# Tuning a nanobody against diphthamide biosynthesis protein 3

The starting design was a nanobody that sat with all three CDRs against a mostly loop-built surface of its target, diphthamide biosynthesis protein 3 from Dikarya.

Target sequence: MPVSYYDEIELEDMSYDEEKDLFHYPCPCGDRFEITRSQLKDAEDVARCPSCSLIIRVVFDPIDFEDDDEPPRNTVDTSSNSVVAAAA

Starting nanobody: QVQLVESGGGLVQPGGSLRLSCAASGSDSSFLGAGWYRQAPGKQRELVAHIYDNGGADYADSVKGRFTISRDNAKNTVYLQMNSLKPEDTAVYYCNELRVAPSHHHHGFYEVYESWGQGTQVTVSS

Predicted structure:
Amino acid sequence: MPVSYYDEIELEDMSYDEEKDLFHYPCPCGDRFEITRSQLKDAEDVARCPSCSLIIRVVFDPIDFEDDDEPPRNTVDTSSNSVVAAAA
Amino acid sequence: QVQLVESGGGLVQPGGSLRLSCAASGSDSSFLGAGWYRQAPGKQRELVAHIYDNGGADYADSVKGRFTISRDNAKNTVYLQMNSLKPEDTAVYYCNELRVAPSHHHHGFYEVYESWGQGTQVTVSS
Repeated sequence: MPVSYYDEIELEDMSYDEEKDLFHYPCPCGDRFEITRSQLKDAEDVARCPSCSLIIRVVFDPIDFEDDDEPPRNTVDTSSNSVVAAAA
Repeated sequence: QVQLVESGGGLVQPGGSLRLSCAASGSDSSFLGAGWYRQAPGKQRELVAHIYDNGGADYADSVKGRFTISRDNAKNTVYLQMNSLKPEDTAVYYCNELRVAPSHHHHGFYEVYESWGQGTQVTVSS
């Protein structure tokens, strides 16, 4: 059966919650869509809102989660991390 | 399109109670969530209470323990029970509803519609 989404969102446009190890995006219901790192590693691409039935499709490259569990961390306190992907 | 009809506002003495109603009509869209907001003269509109589709609710700190948001699904009506009213609760109260329906233009997707009531005055004064 076809699945209906509220939206389709690039993973890089989602925010990361370090405490819960998940990515999230605002839900129109007032809560947020969530997808965990573990779900992305399992190649799941649906983020769900815990407070309503809406879902979004998460667009990401699954290879980013297949074989590198923990990239080196190097914190630089000079700017936003908008270019961190290029520097890491 | 969903039309929201608000009722239940009025003049009440401090310590009194009012129950606001927000009835939705005119649509085959599905309920996604609702809220009550208030705006006092010279102030910005603020969220008072929000109810999610799953029945959970959030409240502004200033009204916790005194106000309760609820929904009667059969009547398509959202309520705000306001107890222990204070003069600082004086404001115009607006209901807001979010609803979802299949998109006619984007196959496989839903559209979310936001609707507002026209507001109802609540005045708490001796």

Residues are numbered sequentially along each chain, without an antibody scheme. In CDR1, Leu32 lay against target Cys29, Cys52 and Leu54. In CDR2, Tyr52 covered target Cys29, Gly30, Asp31 and Ser51, while His50 and Asn54 hydrogen-bonded to nearby target backbone. CDR3 ran along the target's N-terminal stretch, from Ser4 to Glu8, and also reached its Pro28 and Cys29.

All structures and effects on binding were computed, and none was tested experimentally.

## p.Val112Tyr

The CDR3 mutation p.Val112Tyr weakened predicted binding. Valine had nestled against target Tyr6 and Pro28, whereas the tyrosine variant could not be placed reliably. The ring was probably too large for that space, and valine stayed.

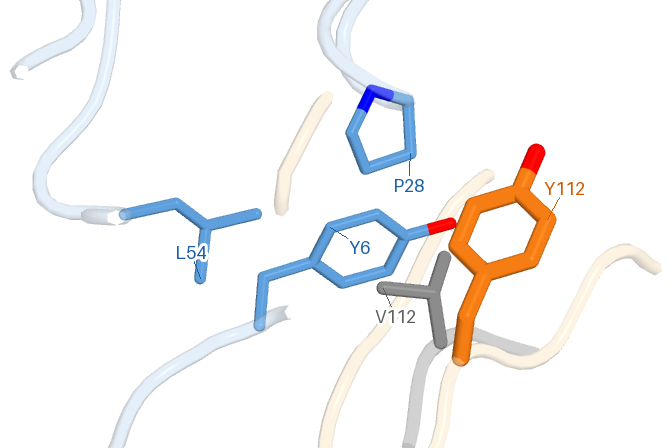
The p.Val112Tyr site beside target Tyr6, Pro28 and Leu54, with the old side chain gray, the new one orange and target residues blue. The close-ups each come from a single predicted structure, whose polar contacts are dashed; only those that persist from model to model count as bonds in the text.

## p.Tyr110Lys

With p.Tyr110Lys, also in CDR3, the modelled interaction got stronger, making this the best design so far. Like tyrosine, lysine rested on target Ser4 and made a main-chain hydrogen bond with Tyr5. Nearby, the backbone of binder Gly108 gained a bond to target Ser4. That may have helped, but the contacts at 110 itself did not explain the gain.

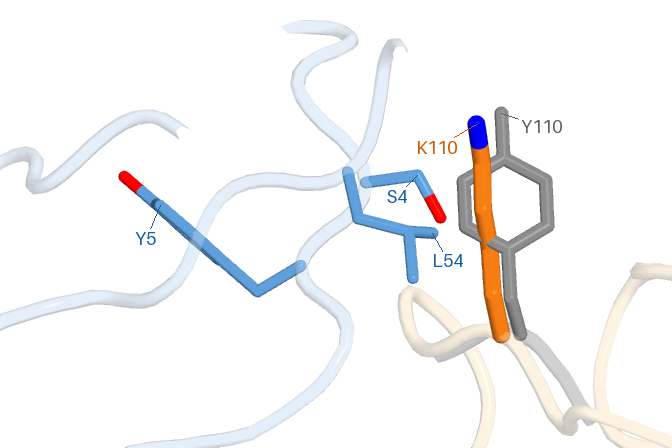
The p.Tyr110Lys site with target Ser4, Tyr5 and Leu54, the old binder overlaid on the new pose.

## p.Gly33Ala and p.Leu98Arg

Adding p.Gly33Ala in CDR1 and p.Leu98Arg in CDR3 strengthened predicted binding, and both were carried forward with Lys110. Alanine set its methyl group against target Cys29, where glycine had made no lasting contact. Arginine traded leucine's contact with that cysteine for a hydrogen bond to the backbone of target Pro28, while binder Gly108 lost its bond to Ser4. Filling a small gap and satisfying a carbonyl could each have contributed.

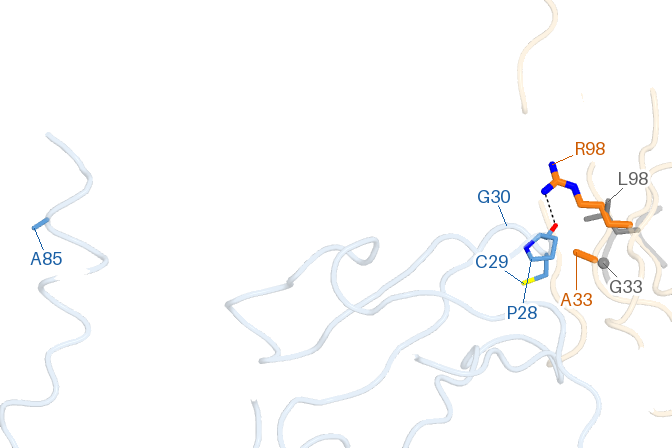
Mutations p.Gly33Ala and p.Leu98Arg near target Pro28, Cys29 and Gly30.

## p.Val100Asp and p.Phe109Asp

The CDR3 pair p.Val100Asp and p.Phe109Asp made the modelled interaction much weaker. Val100 had only grazed target Leu54, but Phe109 had lain along target Tyr5 through Glu8. No dependable pose emerged. A carboxylate beside target Asp7 and Glu8 would plausibly be repelled, although either mutation could have done damage.

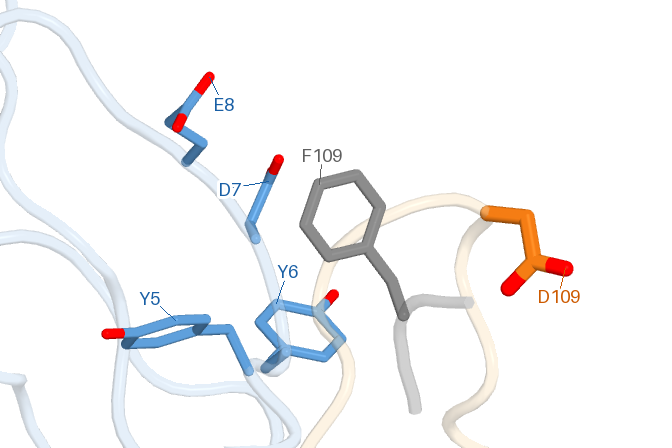
The p.Phe109Asp site with target Tyr5 through Glu8, the variant overlaid on the earlier pose.

## p.Ala33Met

After p.Ala33Met in CDR1, predicted binding was far weaker. Alanine had fitted against target Cys29, and with methionine the complex had no convincing arrangement. The gap apparently had room for a methyl group and little more.

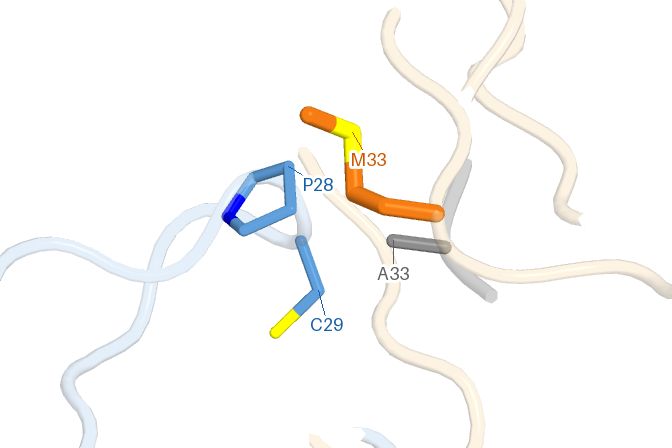
Mutation p.Ala33Met beside target Pro28 and Cys29.

## p.Phe109Tyr and p.Lys110Tyr

Combining p.Phe109Tyr and p.Lys110Tyr in CDR3 weakened the modelled interaction. Tyr109 still met target Tyr5 and Asp7 but let go of Tyr6 and Glu8. Tyr110 kept the backbone bond to target Tyr5 and exchanged packing on that residue for Leu54. Binder Leu32 gained contact with target Pro28 and Cys29, and binder Gly108 bonded to the Tyr5 backbone. Undoing the earlier lysine gain may account for part of the loss.

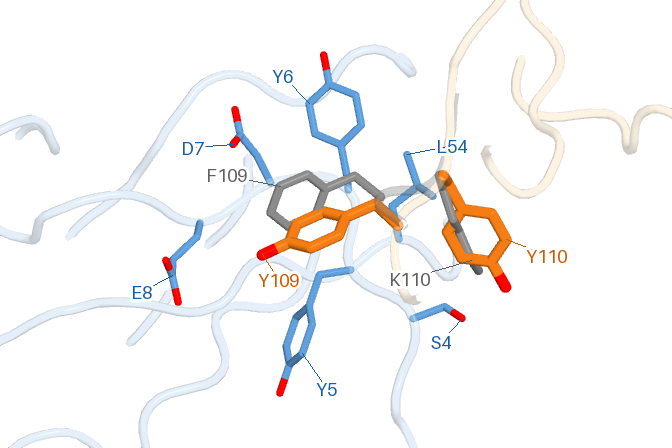
Mutations p.Phe109Tyr and p.Lys110Tyr with target Ser4 through Glu8 and Leu54.

## p.Lys110Phe

On its own, p.Lys110Phe left predicted binding much weaker. The ring touched target Ser4 and Leu54 instead of Ser4 and Tyr5, the backbone bond survived, and binder Leu32 and Gly108 made the same gains as in the previous variant. These contacts did not explain so large a drop. Perhaps lysine's positive charge suited this acidic target.

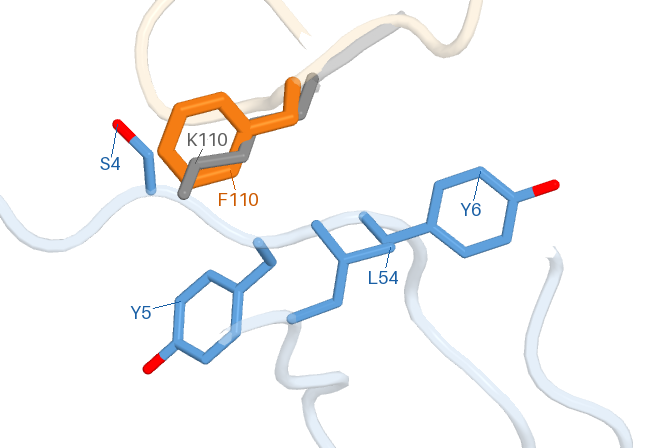
The p.Lys110Phe site among target Ser4, Tyr5, Tyr6 and Leu54.

## p.Arg98Lys

With p.Arg98Lys in CDR3, the modelled interaction was essentially unchanged. Lysine hydrogen-bonded to the backbone of target Pro28 just as arginine had, suggesting that either long, positive donor could serve. The best design so far kept arginine.

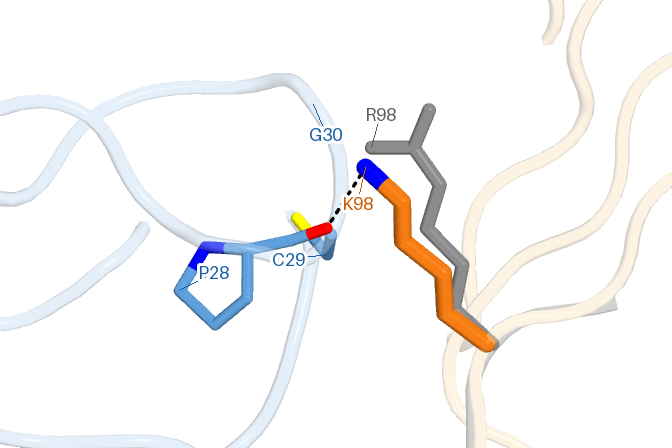
Mutation p.Arg98Lys beside target Pro28, Cys29 and Gly30.

## p.Ala33Leu and p.Lys110Tyr

The variant carrying p.Ala33Leu and p.Lys110Tyr had far weaker predicted binding. Ala33 had met target Cys29, and Lys110 target Ser4 and Tyr5, but their replacements could not be positioned with confidence. Crowding at 33 would agree with the methionine result, though losing lysine probably cost something too.

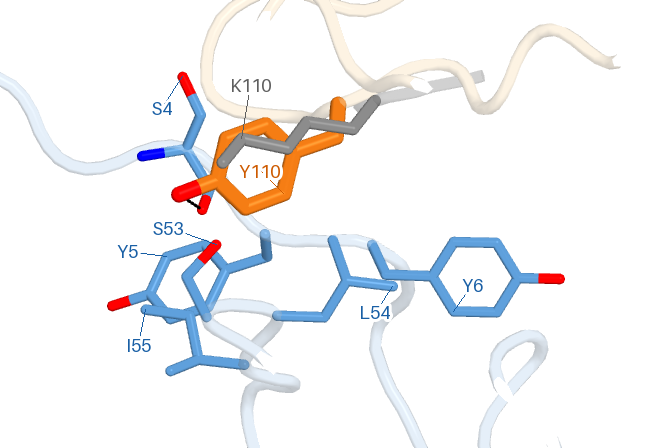
The p.Lys110Tyr site with target Ser4 through Tyr6 and Ser53 through Ile55.

## p.Tyr52Ala and p.Asn54Lys

In CDR2, p.Tyr52Ala with p.Asn54Lys greatly weakened the modelled interaction. Of tyrosine's broad footprint, alanine retained only target Ser51. Lys54 bonded to the backbone of target Cys49 and Cys52 in place of Pro50, the pose shifted, and binder Phe109 lost target Tyr6. The new bonds seemingly could not make up for the missing ring and altered seating.

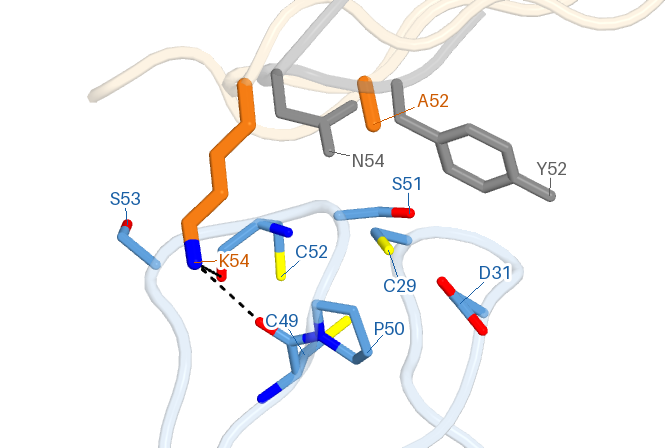
Mutations p.Tyr52Ala and p.Asn54Lys with target Cys29, Asp31 and Cys49 through Ser53.

## p.Asn54His and p.Phe109Asn

When p.Asn54His in CDR2 was paired with p.Phe109Asn in CDR3, predicted binding was weaker. Histidine held on to target Ser51 and added Cys52, but lacked the hydrogen bond to Pro50. Asn109 merely brushed target Tyr5 and Tyr6, leaving the stretch that phenylalanine had covered largely bare. Either loss could have mattered.

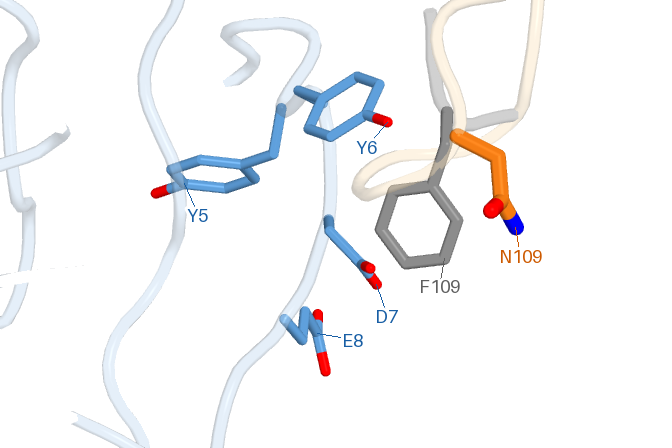
The p.Phe109Asn site alongside target Tyr5 through Glu8.

## p.Tyr52Lys

The single CDR2 mutation p.Tyr52Lys made the modelled interaction far weaker. Lysine reached target Cys29 and Ser51 but not Gly30 or Asp31, and binder Asn54 lost its bond to target Pro50. Extra packing by binder Leu32 and Val100 did not compensate. Even beside an aspartate, a broad, flat ring seemed more useful than a positive charge.

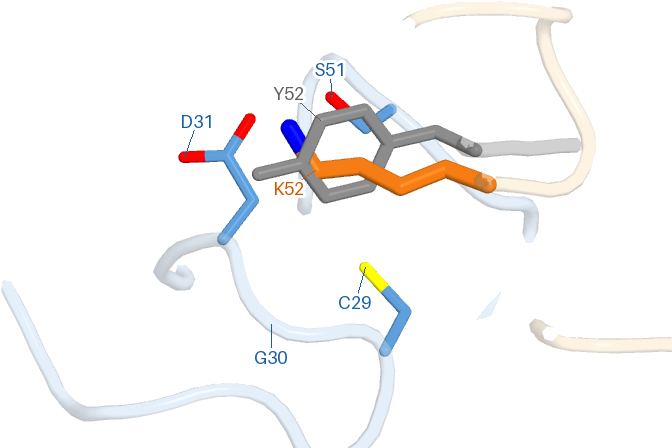
Mutation p.Tyr52Lys with target Cys29, Gly30, Asp31 and Ser51.

## p.Lys110Trp

Introducing p.Lys110Trp in CDR3 weakened predicted binding. Tryptophan added a hydrogen bond to the backbone of target Ser4 and, like phenylalanine, leaned on Leu54 rather than Tyr5. Binder Leu32 and Gly108 again gained contacts. A fuller interface was thus no guarantee, and lysine had now outperformed tyrosine, phenylalanine and tryptophan here.

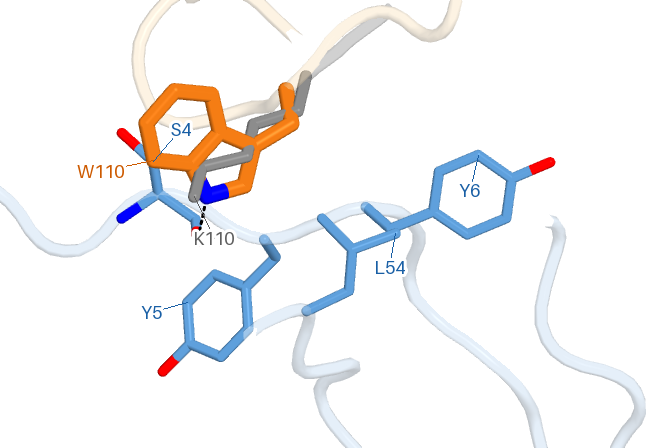
The p.Lys110Trp site among target Ser4, Tyr5, Tyr6 and Leu54.

## p.Tyr52Gly and p.Asn54Gln

With p.Tyr52Gly and p.Asn54Gln, the modelled interaction became much weaker. Glycine removed the ring covering target Cys29 through Asp31, and glutamine lengthened the amide that had reached target Pro50. No trustworthy pose remained, consistent with CDR2 serving as an anchor.

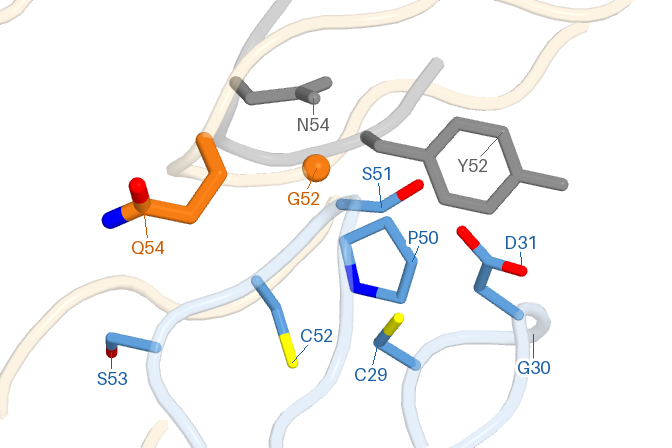
Mutations p.Tyr52Gly and p.Asn54Gln with target Cys29 through Asp31 and Pro50 through Ser53.

## p.Asp53Glu and p.His105Tyr

Together, p.Asp53Glu in CDR2 and p.His105Tyr in CDR3 gave stronger predicted binding, and both joined the best design so far. Glutamate stayed against target Cys52 and gave up a main-chain bond with Ser51, but hydrogen-bonded to both the backbone and side chain of target Ser53. Binder Leu32 picked up target Pro28 and Cys29, and binder Gly108 bonded to target Tyr5. Neither residue at 105 made a persistent contact, so glutamate's longer reach is a plausible explanation, but the mutations were never separated.

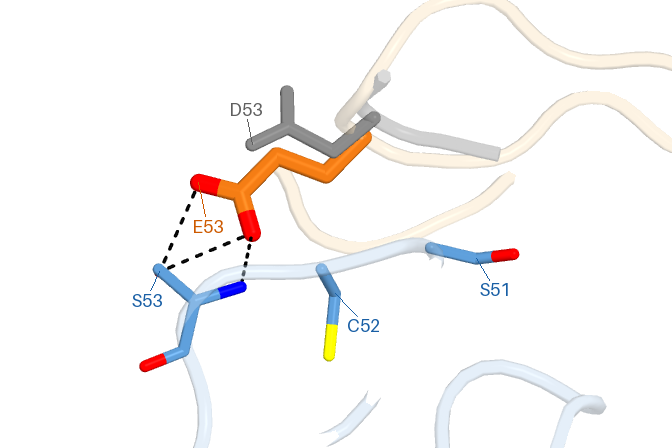
The p.Asp53Glu site beside target Ser51, Cys52 and Ser53.

## p.Phe109Gly

Removing a CDR3 side chain through p.Phe109Gly weakened the modelled interaction. Contact with target Tyr5, Asp7 and Glu8 disappeared. The neighbours suffered too, as binder Gly108 and Lys110 lost their backbone bonds to Tyr5 and Lys110 left target Ser4. The side chain at 109 probably helped hold this whole segment in register.

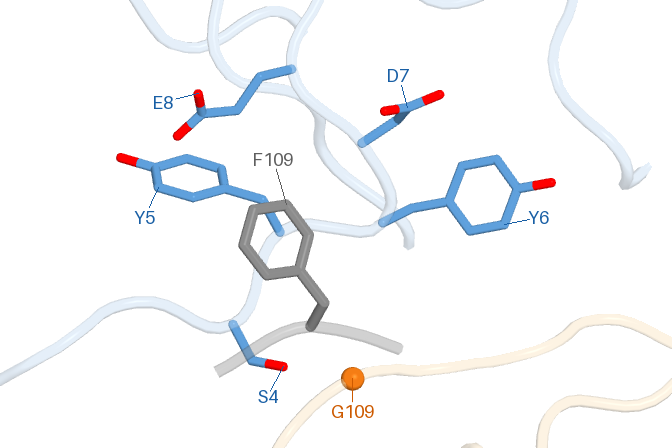
Mutation p.Phe109Gly alongside target Ser4 through Glu8.

## p.Ala33Leu and p.Arg98Asn

For p.Ala33Leu with p.Arg98Asn, predicted binding was far weaker. The old residues had engaged target Cys29 and Pro28 respectively, and the variant found no reliable seating. Leucine may have been too bulky, and asparagine too short to reach the Pro28 carbonyl.

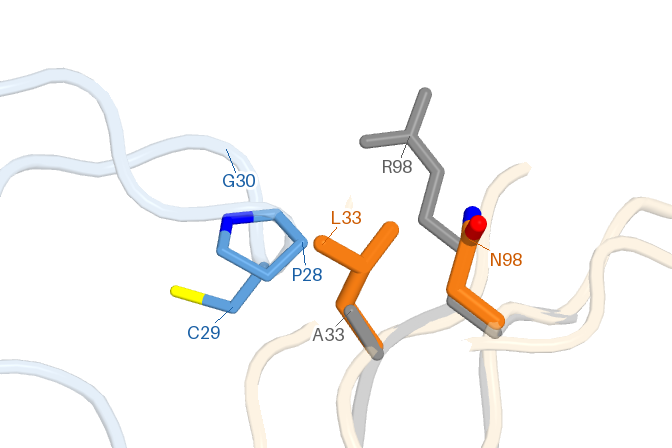
Mutations p.Ala33Leu and p.Arg98Asn near target Pro28 through Gly30, the variant overlaid on the earlier pose.

## p.Gly108Met and p.Phe109Met

The CDR3 mutations p.Gly108Met and p.Phe109Met left the modelled interaction about as strong as before and were not kept. Met108 only skimmed target Ser4 and Tyr5, without glycine's backbone bond. Met109 reproduced phenylalanine's contacts with target Tyr5, Asp7 and Glu8, suggesting that nonpolar bulk mattered more there than aromaticity.

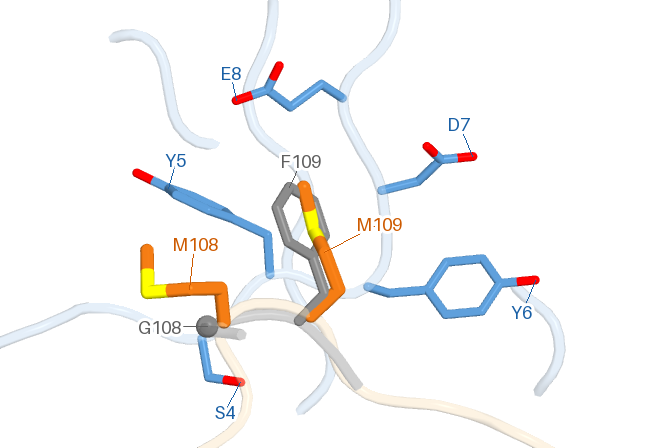
Mutations p.Gly108Met and p.Phe109Met with target Ser4 through Glu8.

## p.Tyr52Lys and p.Asn54Tyr

Pairing p.Tyr52Lys with p.Asn54Tyr in CDR2 sharply weakened predicted binding. The ring over target Cys29 through Asp31 and the amide bonded to target Pro50 were both replaced, and the resulting pose was too uncertain to interpret. Lysine at 52 had already been costly alone, and a tyrosine at 54 did not rescue it.

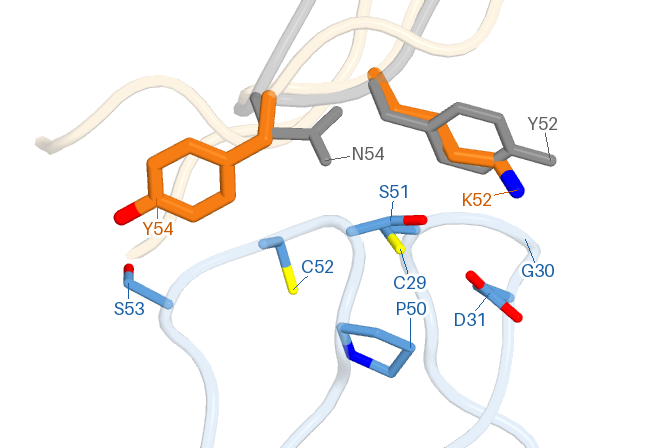
Mutations p.Tyr52Lys and p.Asn54Tyr with target Cys29 through Asp31 and Pro50 through Ser53.

## The resulting design and what the target favored

The best design overall carried p.Gly33Ala, p.Asp53Glu, p.Leu98Arg, p.His105Tyr and p.Tyr110Lys. Its predicted binding was far stronger than that of the starting nanobody, and its interface was modelled with confidence.

Final nanobody: QVQLVESGGGLVQPGGSLRLSCAASGSDSSFLAAGWYRQAPGKQRELVAHIYENGGADYADSVKGRFTISRDNAKNTVYLQMNSLKPEDTAVYYCNERRVAPSHYHHGFKEVYESWGQGTQVTVSS

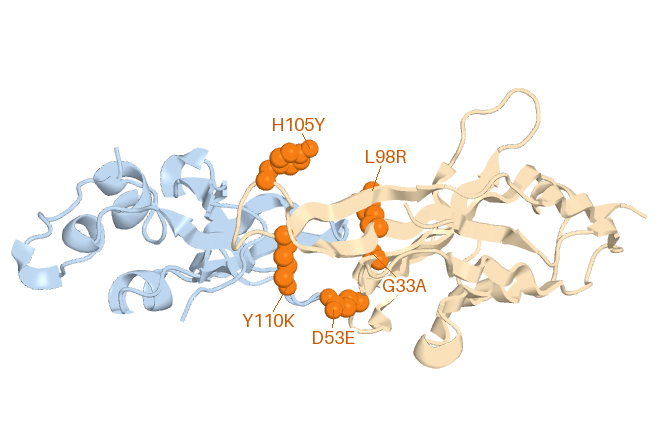
The whole final complex, with the target pale blue, the binder pale orange and side chains that differ from the start as orange spheres.

Around the target's Cys29 and Cys52 loops, the predictions favored close packing and hydrogen bonds to exposed backbone. On the binder, that meant tyrosine at 52, a small alanine at 33, and arginine or lysine at 98 to reach target Pro28. Glutamate at 53, bonded to target Ser53, was favored in company with Tyr105. Asparagine at 54 looked worth keeping, although it was never changed alone. Binder Leu32 and His50 also sat in this interface but were not varied.

Along the target's N-terminal stretch, the predictions favored backbone pairing with Tyr5, supported on the binder by a sizeable nonpolar residue at 109, lysine at 110 and a compact valine at 112. They argued against bulk at 33, tyrosine at 112, aromatic rings at 110 and losing the ring at 52. Glycine at 109 was also disfavored, as were the paired mutations that put asparagine or aspartate there.